Student: The target is a bacterial peptidyl-prolyl cis-trans isomerase, possibly just one domain of it. Its sequence is: MAAAPTTEKLPSGVIVEHVTQGTGAQPAADDVVKVNYRGTLPNGTEFDSSAKHGGPATFPLNRVIPCWTQGVQKMKVGGKAKLTCPAATAYGERGVGPIPPNTDLTFEVELVGIVK

The binder is a nanobody of 125 residues, which starts as: QVQLQESGGGLVQAGGSLRLSCAASGGTISTYPMGWFRQAPGKEREFVAASGLPPEPPYYADSVRGRFTISRDNAKNTVYLEMNSLKPEDTAVYYCAAARYYSPYLDEPEEYDFWGQGTQVTVSS

In silico complex, binder last:
Amino acid sequence: MAAAPTTEKLPSGVIVEHVTQGTGAQPAADDVVKVNYRGTLPNGTEFDSSAKHGGPATFPLNRVIPCWTQGVQKMKVGGKAKLTCPAATAYGERGVGPIPPNTDLTFEVELVGIVK
Amino acid sequence: QVQLQESGGGLVQAGGSLRLSCAASGGTISTYPMGWFRQAPGKEREFVAASGLPPEPPYYADSVRGRFTISRDNAKNTVYLEMNSLKPEDTAVYYCAAARYYSPYLDEPEEYDFWGQGTQVTVSS
């Protein structure tokens, strides 16, 4: 539990803050993962969550924003982490929907499982 | 290869509603960003709606925001476009599309790798 770093800063600027270290498998980029998440803007406003969609989200890790691709690979199943996503690793200069241009995002992520 | 087939088009009176379906085969829609585009005769193909992969929220062209809703049914491997409060200017062939990867530019047709054949929607006044 205490042997792994609690906060990692990746070369892209993504910050992974492990709230709870998982004890299960660690996903690779080509895995399909199942997560609970809550995404917030810098002012704390939630723009999306898995709860809004009826439960955990399942997706291929290599087909999502770079922040998630890189950050979730640092987690193990059963873990919970806070991901800080520089805009360049998320929705960049354009933004999307309720996410403005050039906006850093914060996600609370729980890695529920890896789907075979 | 992902193959897409639209259905549900037809003739409808202004103010009416339609739901378009886009059935996928050769791939699982939950793993692809998906979009809807439309093209009226003599016009360029225009963005309607996109449903990215989590955590990307769905988004819409200004001309349809509040009237159209994109959704997915993973059990049926199908994407929908629910169209309400239809107007004659919504008359077009509607296309479903899928992209291989995340993109913040899902309103650009060049971001999409797989396209359906289209379904005609005609809104009479």

What is the site like?

Tutor: Every structure and binding verdict here comes from a prediction of the interface, with nothing measured. The target has a hydrophobic pocket lined by Y37, F59, I65, W68 and F107, bordered by one loop carrying R63 and V64 and another running from R94 to I99. The binder's CDR2 puts P54 and P55 in the pocket, while CDR1 and CDR3 meet the rim. Numbering is sequential along each chain, with no antibody scheme.

Student: Is the T28H/T31W mutant worth synthesizing if my goal is tighter binding?

Tutor: Yes, likely so: predicted binding is far better, and it becomes the working design. Both swaps are in CDR1. Position 28 has no steady contact before or after, while W31, like the threonine, rests on target P60 and makes a backbone hydrogen bond to target R63. The indole may cover the proline more fully, but neither swap can be credited separately.

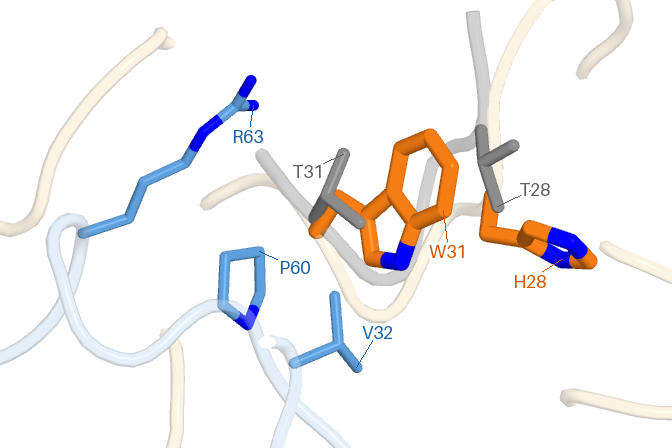
T28H/T31W, with old side chains in gray, new ones in orange, and target V32, P60 and R63 in blue. Each close-up shows one of several predicted models, with close polar atoms joined by dashes; some don't hold up in repeat predictions, and the text doesn't count them.

Student: Does Y59V favour or disfavour binding?

Tutor: It favours binding in the prediction, so the working design takes on V59. This CDR2 tyrosine lies against target V96, which the smaller valine only grazes. Binder Y102 also regains a contact with target Y91 that it has in the starting design. Removing bulk may let the neighbouring loops settle better.

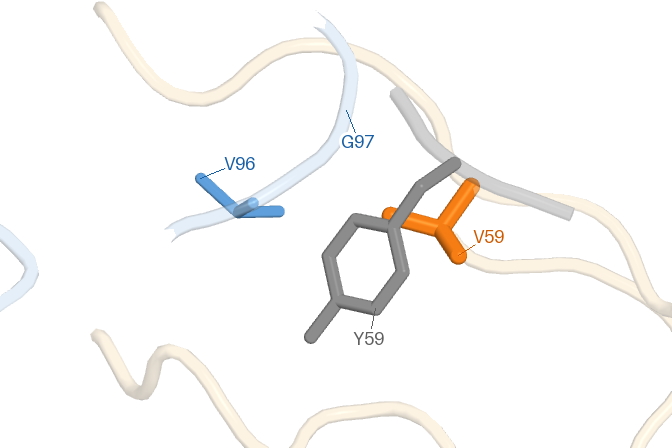
Y59V beside target V96 and G97.

Student: What's the effect of P57F?

Tutor: Negative, and strongly so in the prediction. P57 in CDR2 nestles against target P98 and I99, whereas the mutant cannot be placed with confidence. Proline restricts the backbone, so phenylalanine may cost the loop its shape despite being hydrophobic too. P57 stays.

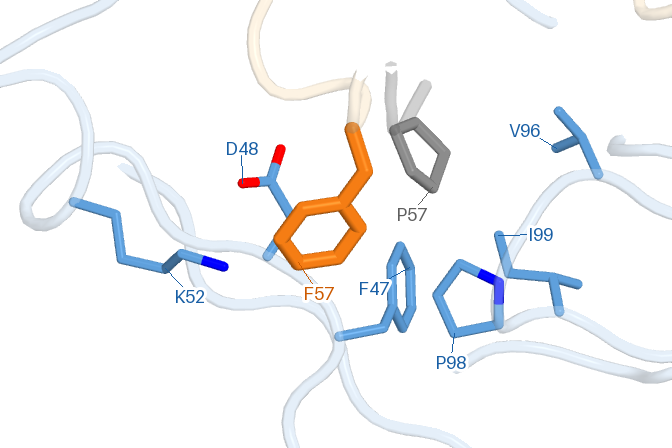
P57F laid onto the earlier pose, near target F47, V96, P98 and I99.

Student: What verdict would you give Y105D?

Tutor: Unfavourable; predicted binding drops sharply. Y105 in CDR3 lies against target R94, and with aspartate no reliable pose emerges. An acid near arginine sounds attractive, but this position seems to need the broad face of a ring.

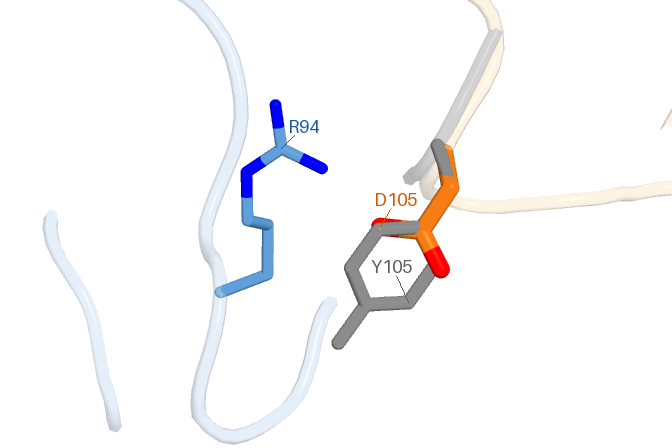
Y105D overlaid on the earlier pose, with target R94.

Student: Would W31G/E56Y be worth making for tighter binding?

Tutor: No, it is expected to bind far worse. Binder W31 covers target P60, while E56 in CDR2 touches target Y91 and V96 and has a backbone hydrogen bond to that tyrosine. The mutant's placement is uncertain. Glycine removes a packing surface and tyrosine adds bulk, and either could be responsible.

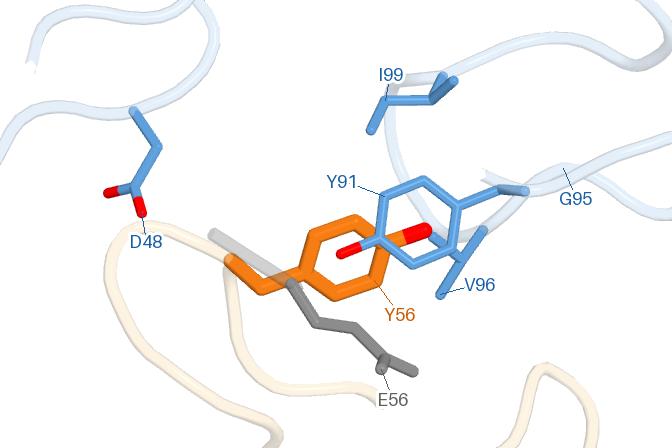
The E56Y swap laid onto the earlier pose, among target D48, Y91, V96 and I99.

Student: Comment on whether D107Q favours or disfavours binding.

Tutor: It heavily disfavours modelled binding. D107 in CDR3 forms a salt bridge with target R94, and the glutamine mutant has no dependable pose. Glutamine can hydrogen bond but is longer and uncharged, which suggests that the charge pairing matters.

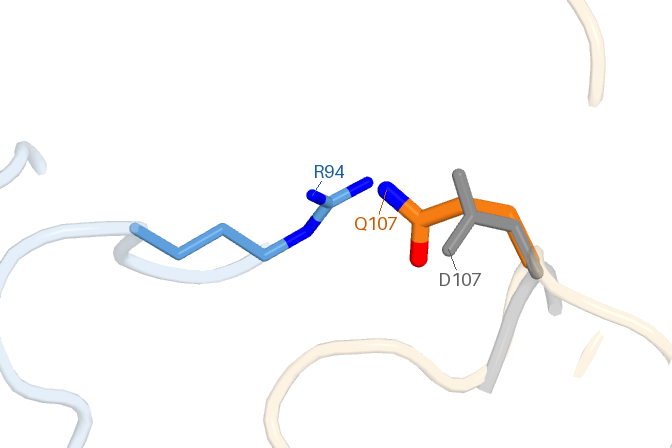
D107Q next to target R94.

Student: What does E56Y/P57F do to binding?

Tutor: Negative, by a large predicted margin. Binder Y56 trades the glutamate's contacts with target Y91 and V96 for backbone hydrogen bonds to target Y37 and D48 and packing against H53 and A57. Binder F57 keeps target P98 and I99 and adds F47, Y91 and V96. Despite further gains elsewhere, binder P55 loses target I65, and binder P104 loses its packing and backbone hydrogen bond with target R94. The new contacts apparently fail to repay those they displace.

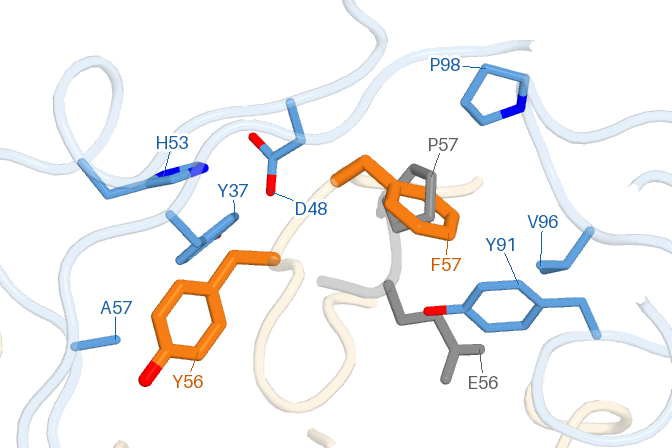
E56Y/P57F among target Y37, D48, H53, Y91, V96 and P98.

Student: What is your verdict on D107S?

Tutor: Unfavourable; computed binding falls steeply, and the mutant finds no convincing position. Serine is small and polar but cannot form the aspartate's salt bridge with target R94. With both a short and a long neutral residue failing, lost charge is the likeliest cause.

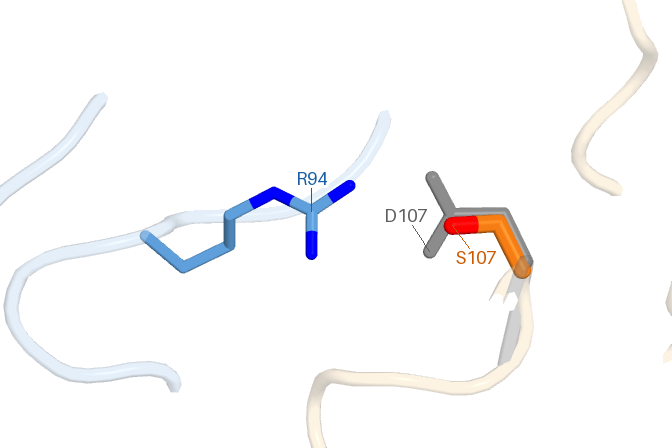
D107S superimposed on the earlier pose, with target R94.

Student: If I want tighter binding, should I synthesize Y102K?

Tutor: No, it is predicted to bind much worse. Y102 in CDR3 contacts target V64, I65, P66 and Y91, and its backbone hydrogen bonds to that of target R63. The lysine mutant gives no trustworthy pose. A flexible, charged chain is probably a poor substitute for a ring on this largely nonpolar patch.

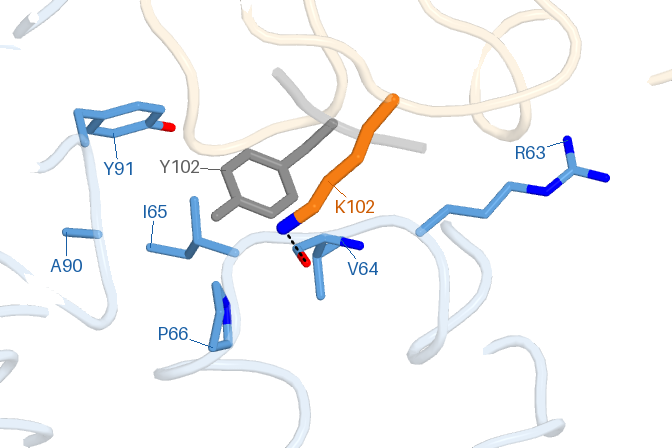
Y102K with target R63, V64, I65, P66, A90 and Y91.

Student: Is binding favoured or disfavoured by P58T?

Tutor: It is favoured in the model, and T58 joins H28, W31 and V59 in the working design. Neither proline nor threonine at this CDR2 position touches the target steadily, so contacts don't explain the gain. A freer backbone here is one possibility.

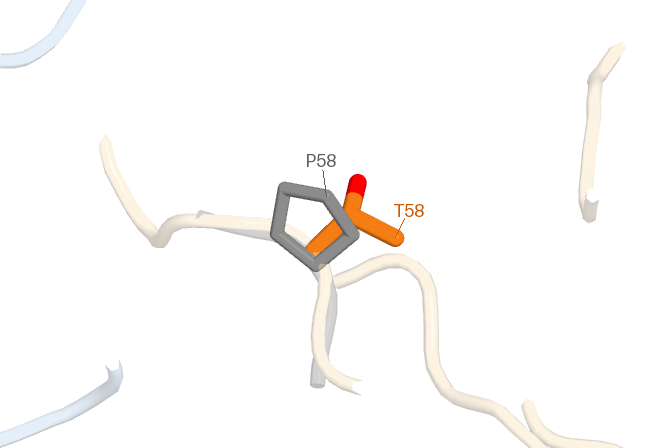
P58T, with no target residue close enough to be drawn.

Student: With T58 in place, what's the effect of P57F?

Tutor: Negative; predicted binding is far weaker. Binder P57 now sits against target V96, P98 and I99, and replacing it leaves the pose unresolved. Adjacent prolines can evidently have quite different roles, since the one at 58 is dispensable.

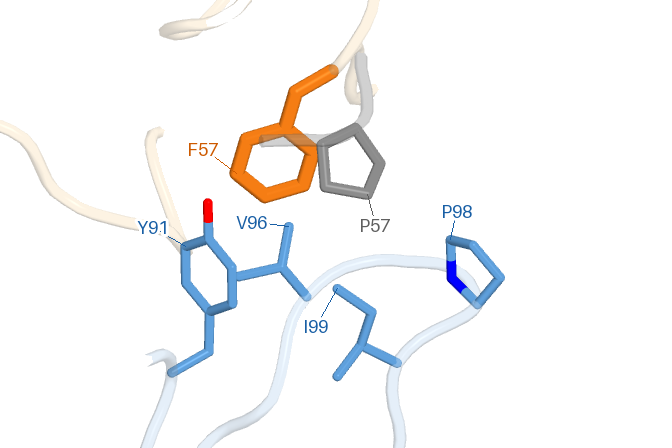
P57F laid onto the earlier pose, beside target Y91, V96, P98 and I99.

Student: How would you judge L53S?

Tutor: Unfavourable; expected binding goes down a long way. L53 in CDR2 leans on target R63 and V64, just ahead of the binder prolines in the pocket. The serine mutant cannot be positioned reliably, plausibly because a small polar group cannot supply leucine's hydrophobic packing.

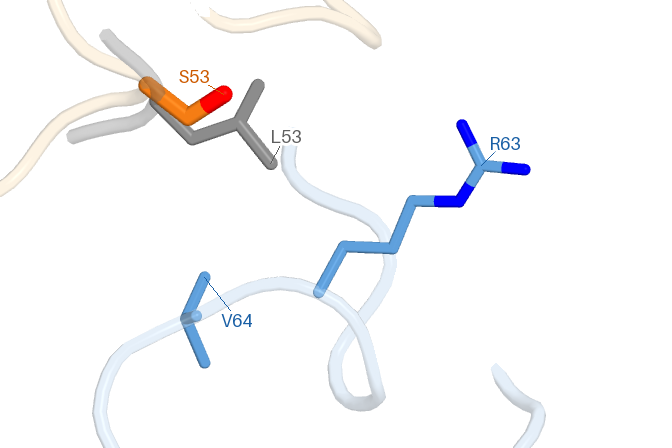
L53S near target R63 and V64.

Student: Is E56Y/P57F worth making now that the working design has T58?

Tutor: No, the prediction is again far worse. Binder Y56 leaves target Y91 and V96 for H53 and a backbone hydrogen bond to D48, while binder F57 adds target F47 and Y91. Binder P55 picks up target F47 and D48 but loses I65. That loss occurs in both backgrounds, suggesting that the pair shifts CDR2 within the pocket.

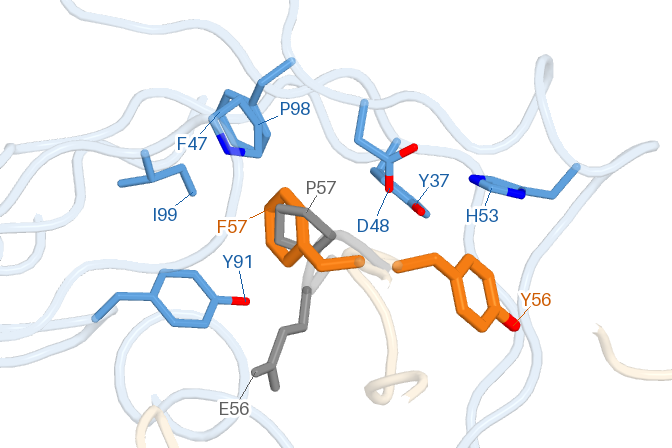
E56Y/P57F surrounded by target F47, D48, H53, Y91, P98 and I99.

Student: Does W31G/V59Y help or hinder binding?

Tutor: It greatly hinders predicted binding, and no clear pose results. Glycine removes the binder's ring from target P60. Tyrosine replaces a valine that only brushes target V96 and G97, undoing an earlier gain. Both swaps may contribute, in shares that cannot be separated.

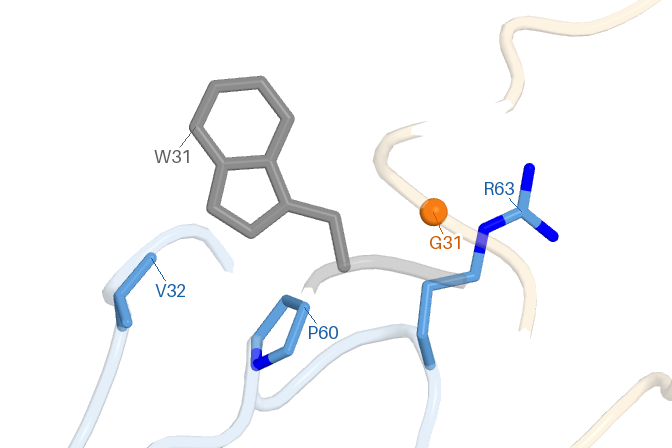
The W31G swap with target V32, P60 and R63.

Student: Can you give me the effect of Y102P?

Tutor: Negative, with a large computed loss. Binder P102 merely touches target R63, giving up the backbone hydrogen bond and the tyrosine's packing on target V64, I65, P66 and Y91. Binder R100 gains a backbone hydrogen bond to target R63, but binder Y101 loses that arginine and binder L53 loses target V64. Proline has neither an aromatic ring nor a backbone NH. Since lysine keeps the NH and also fails, the ring probably matters.

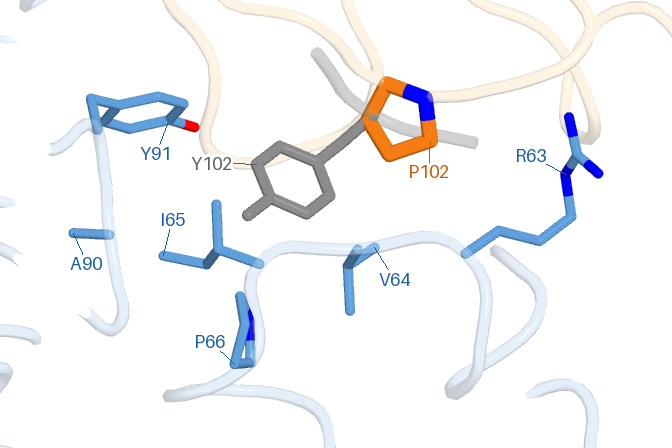
Y102P beside target R63, V64, I65, P66 and Y91.

Student: What verdict does P57F/Y105D get?

Tutor: Unfavourable; modelled binding plunges, with no credible placement. The mutant replaces both the proline against target V96, P98 and I99 and the tyrosine against target R94. Each swap is damaging alone, and neither rescues the other.

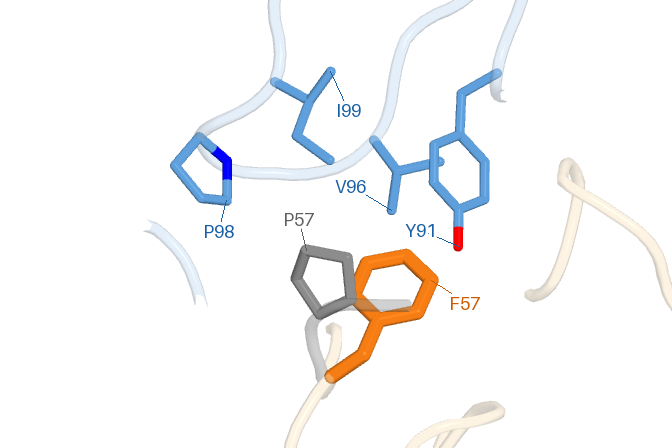
The P57F swap overlaid on the earlier pose, with target Y91, V96, P98 and I99.

Student: Would synthesizing W31V/E56V be worthwhile for tighter binding?

Tutor: No, it is expected to bind much more weakly. Binder W31 engages target P60 and R63, and binder E56 engages target Y91 and V96, but the mutant's pose is too uncertain to compare. Short, branched valine may lack the reach or disturb the backbone hydrogen bonds, though neither swap is isolated.

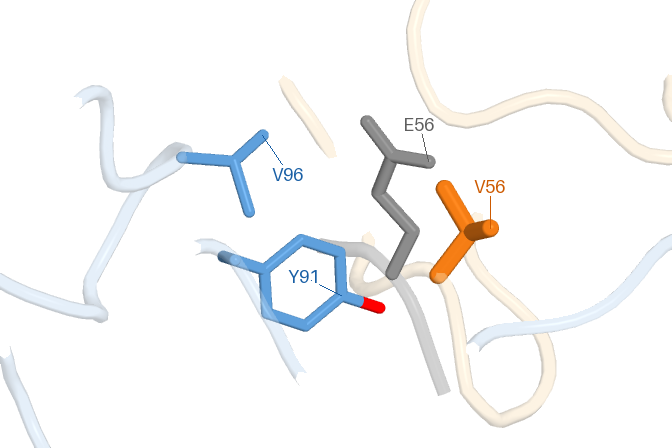
The E56V swap next to target Y91 and V96.

Student: Would you say L53E favours or disfavours binding?

Tutor: It strongly disfavours binding in the prediction. The leucine contacts target R63 and V64, while the glutamate mutant has no settled pose, despite the chance of pairing with the arginine. Together with serine, this points to a need for nonpolar packing.

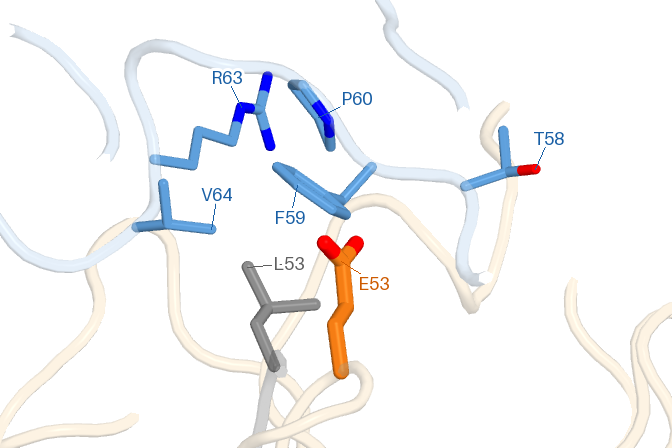
L53E laid onto the earlier pose, near target F59, P60, R63 and V64.

Student: Which design comes out best overall?

Tutor: The one carrying T28H/T31W/P58T/Y59V, which has a confidently modelled interface and far better predicted binding than the start. Its sequence is: QVQLQESGGGLVQAGGSLRLSCAASGGHISWYPMGWFRQAPGKEREFVAASGLPPEPTVYADSVRGRFTISRDNAKNTVYLEMNSLKPEDTAVYYCAAARYYSPYLDEPEEYDFWGQGTQVTVSS

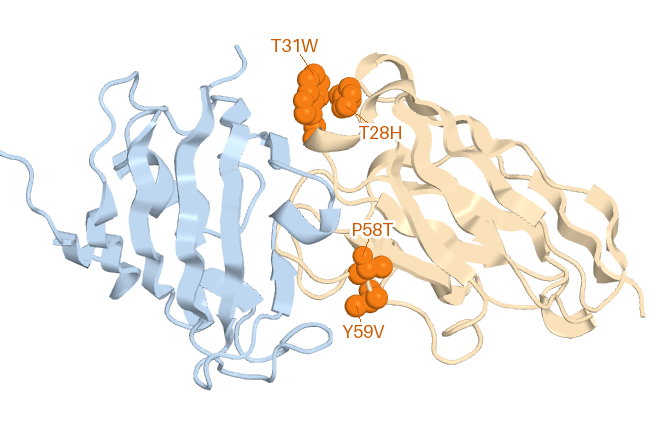
The whole final complex, with the target pale blue, the binder pale orange and the side chains changed from the start as orange spheres.

Student: So what does this target want from a binder?

Tutor: The predictions favour a compact, largely nonpolar CDR2. Binder P54 and P55 occupy the aromatic pocket, although no swap tests them. Around them, the binder does best with hydrophobic L53 against target R63 and V64, and rigid P57 against target V96, P98 and I99. Binder E56 keeps a backbone hydrogen bond to target Y91, but it only changes in double mutants, so its own importance is less certain.

On the rim, they favour an aromatic residue at binder 102 for the patch around target V64 and P66, and two partners for target R94: a ring at binder 105 and a negative charge at binder 107, supported by binder P104. Tryptophan at binder 31 over target P60 is favoured in company with H28. The other gains come at binder 58 and 59, where threonine and valine make little or no contact.

They argue against trading packing residues for acids just because an arginine is near, neutralizing binder D107, or putting bulky rings at binder 56 and 57, where extra contacts come with weaker predicted binding.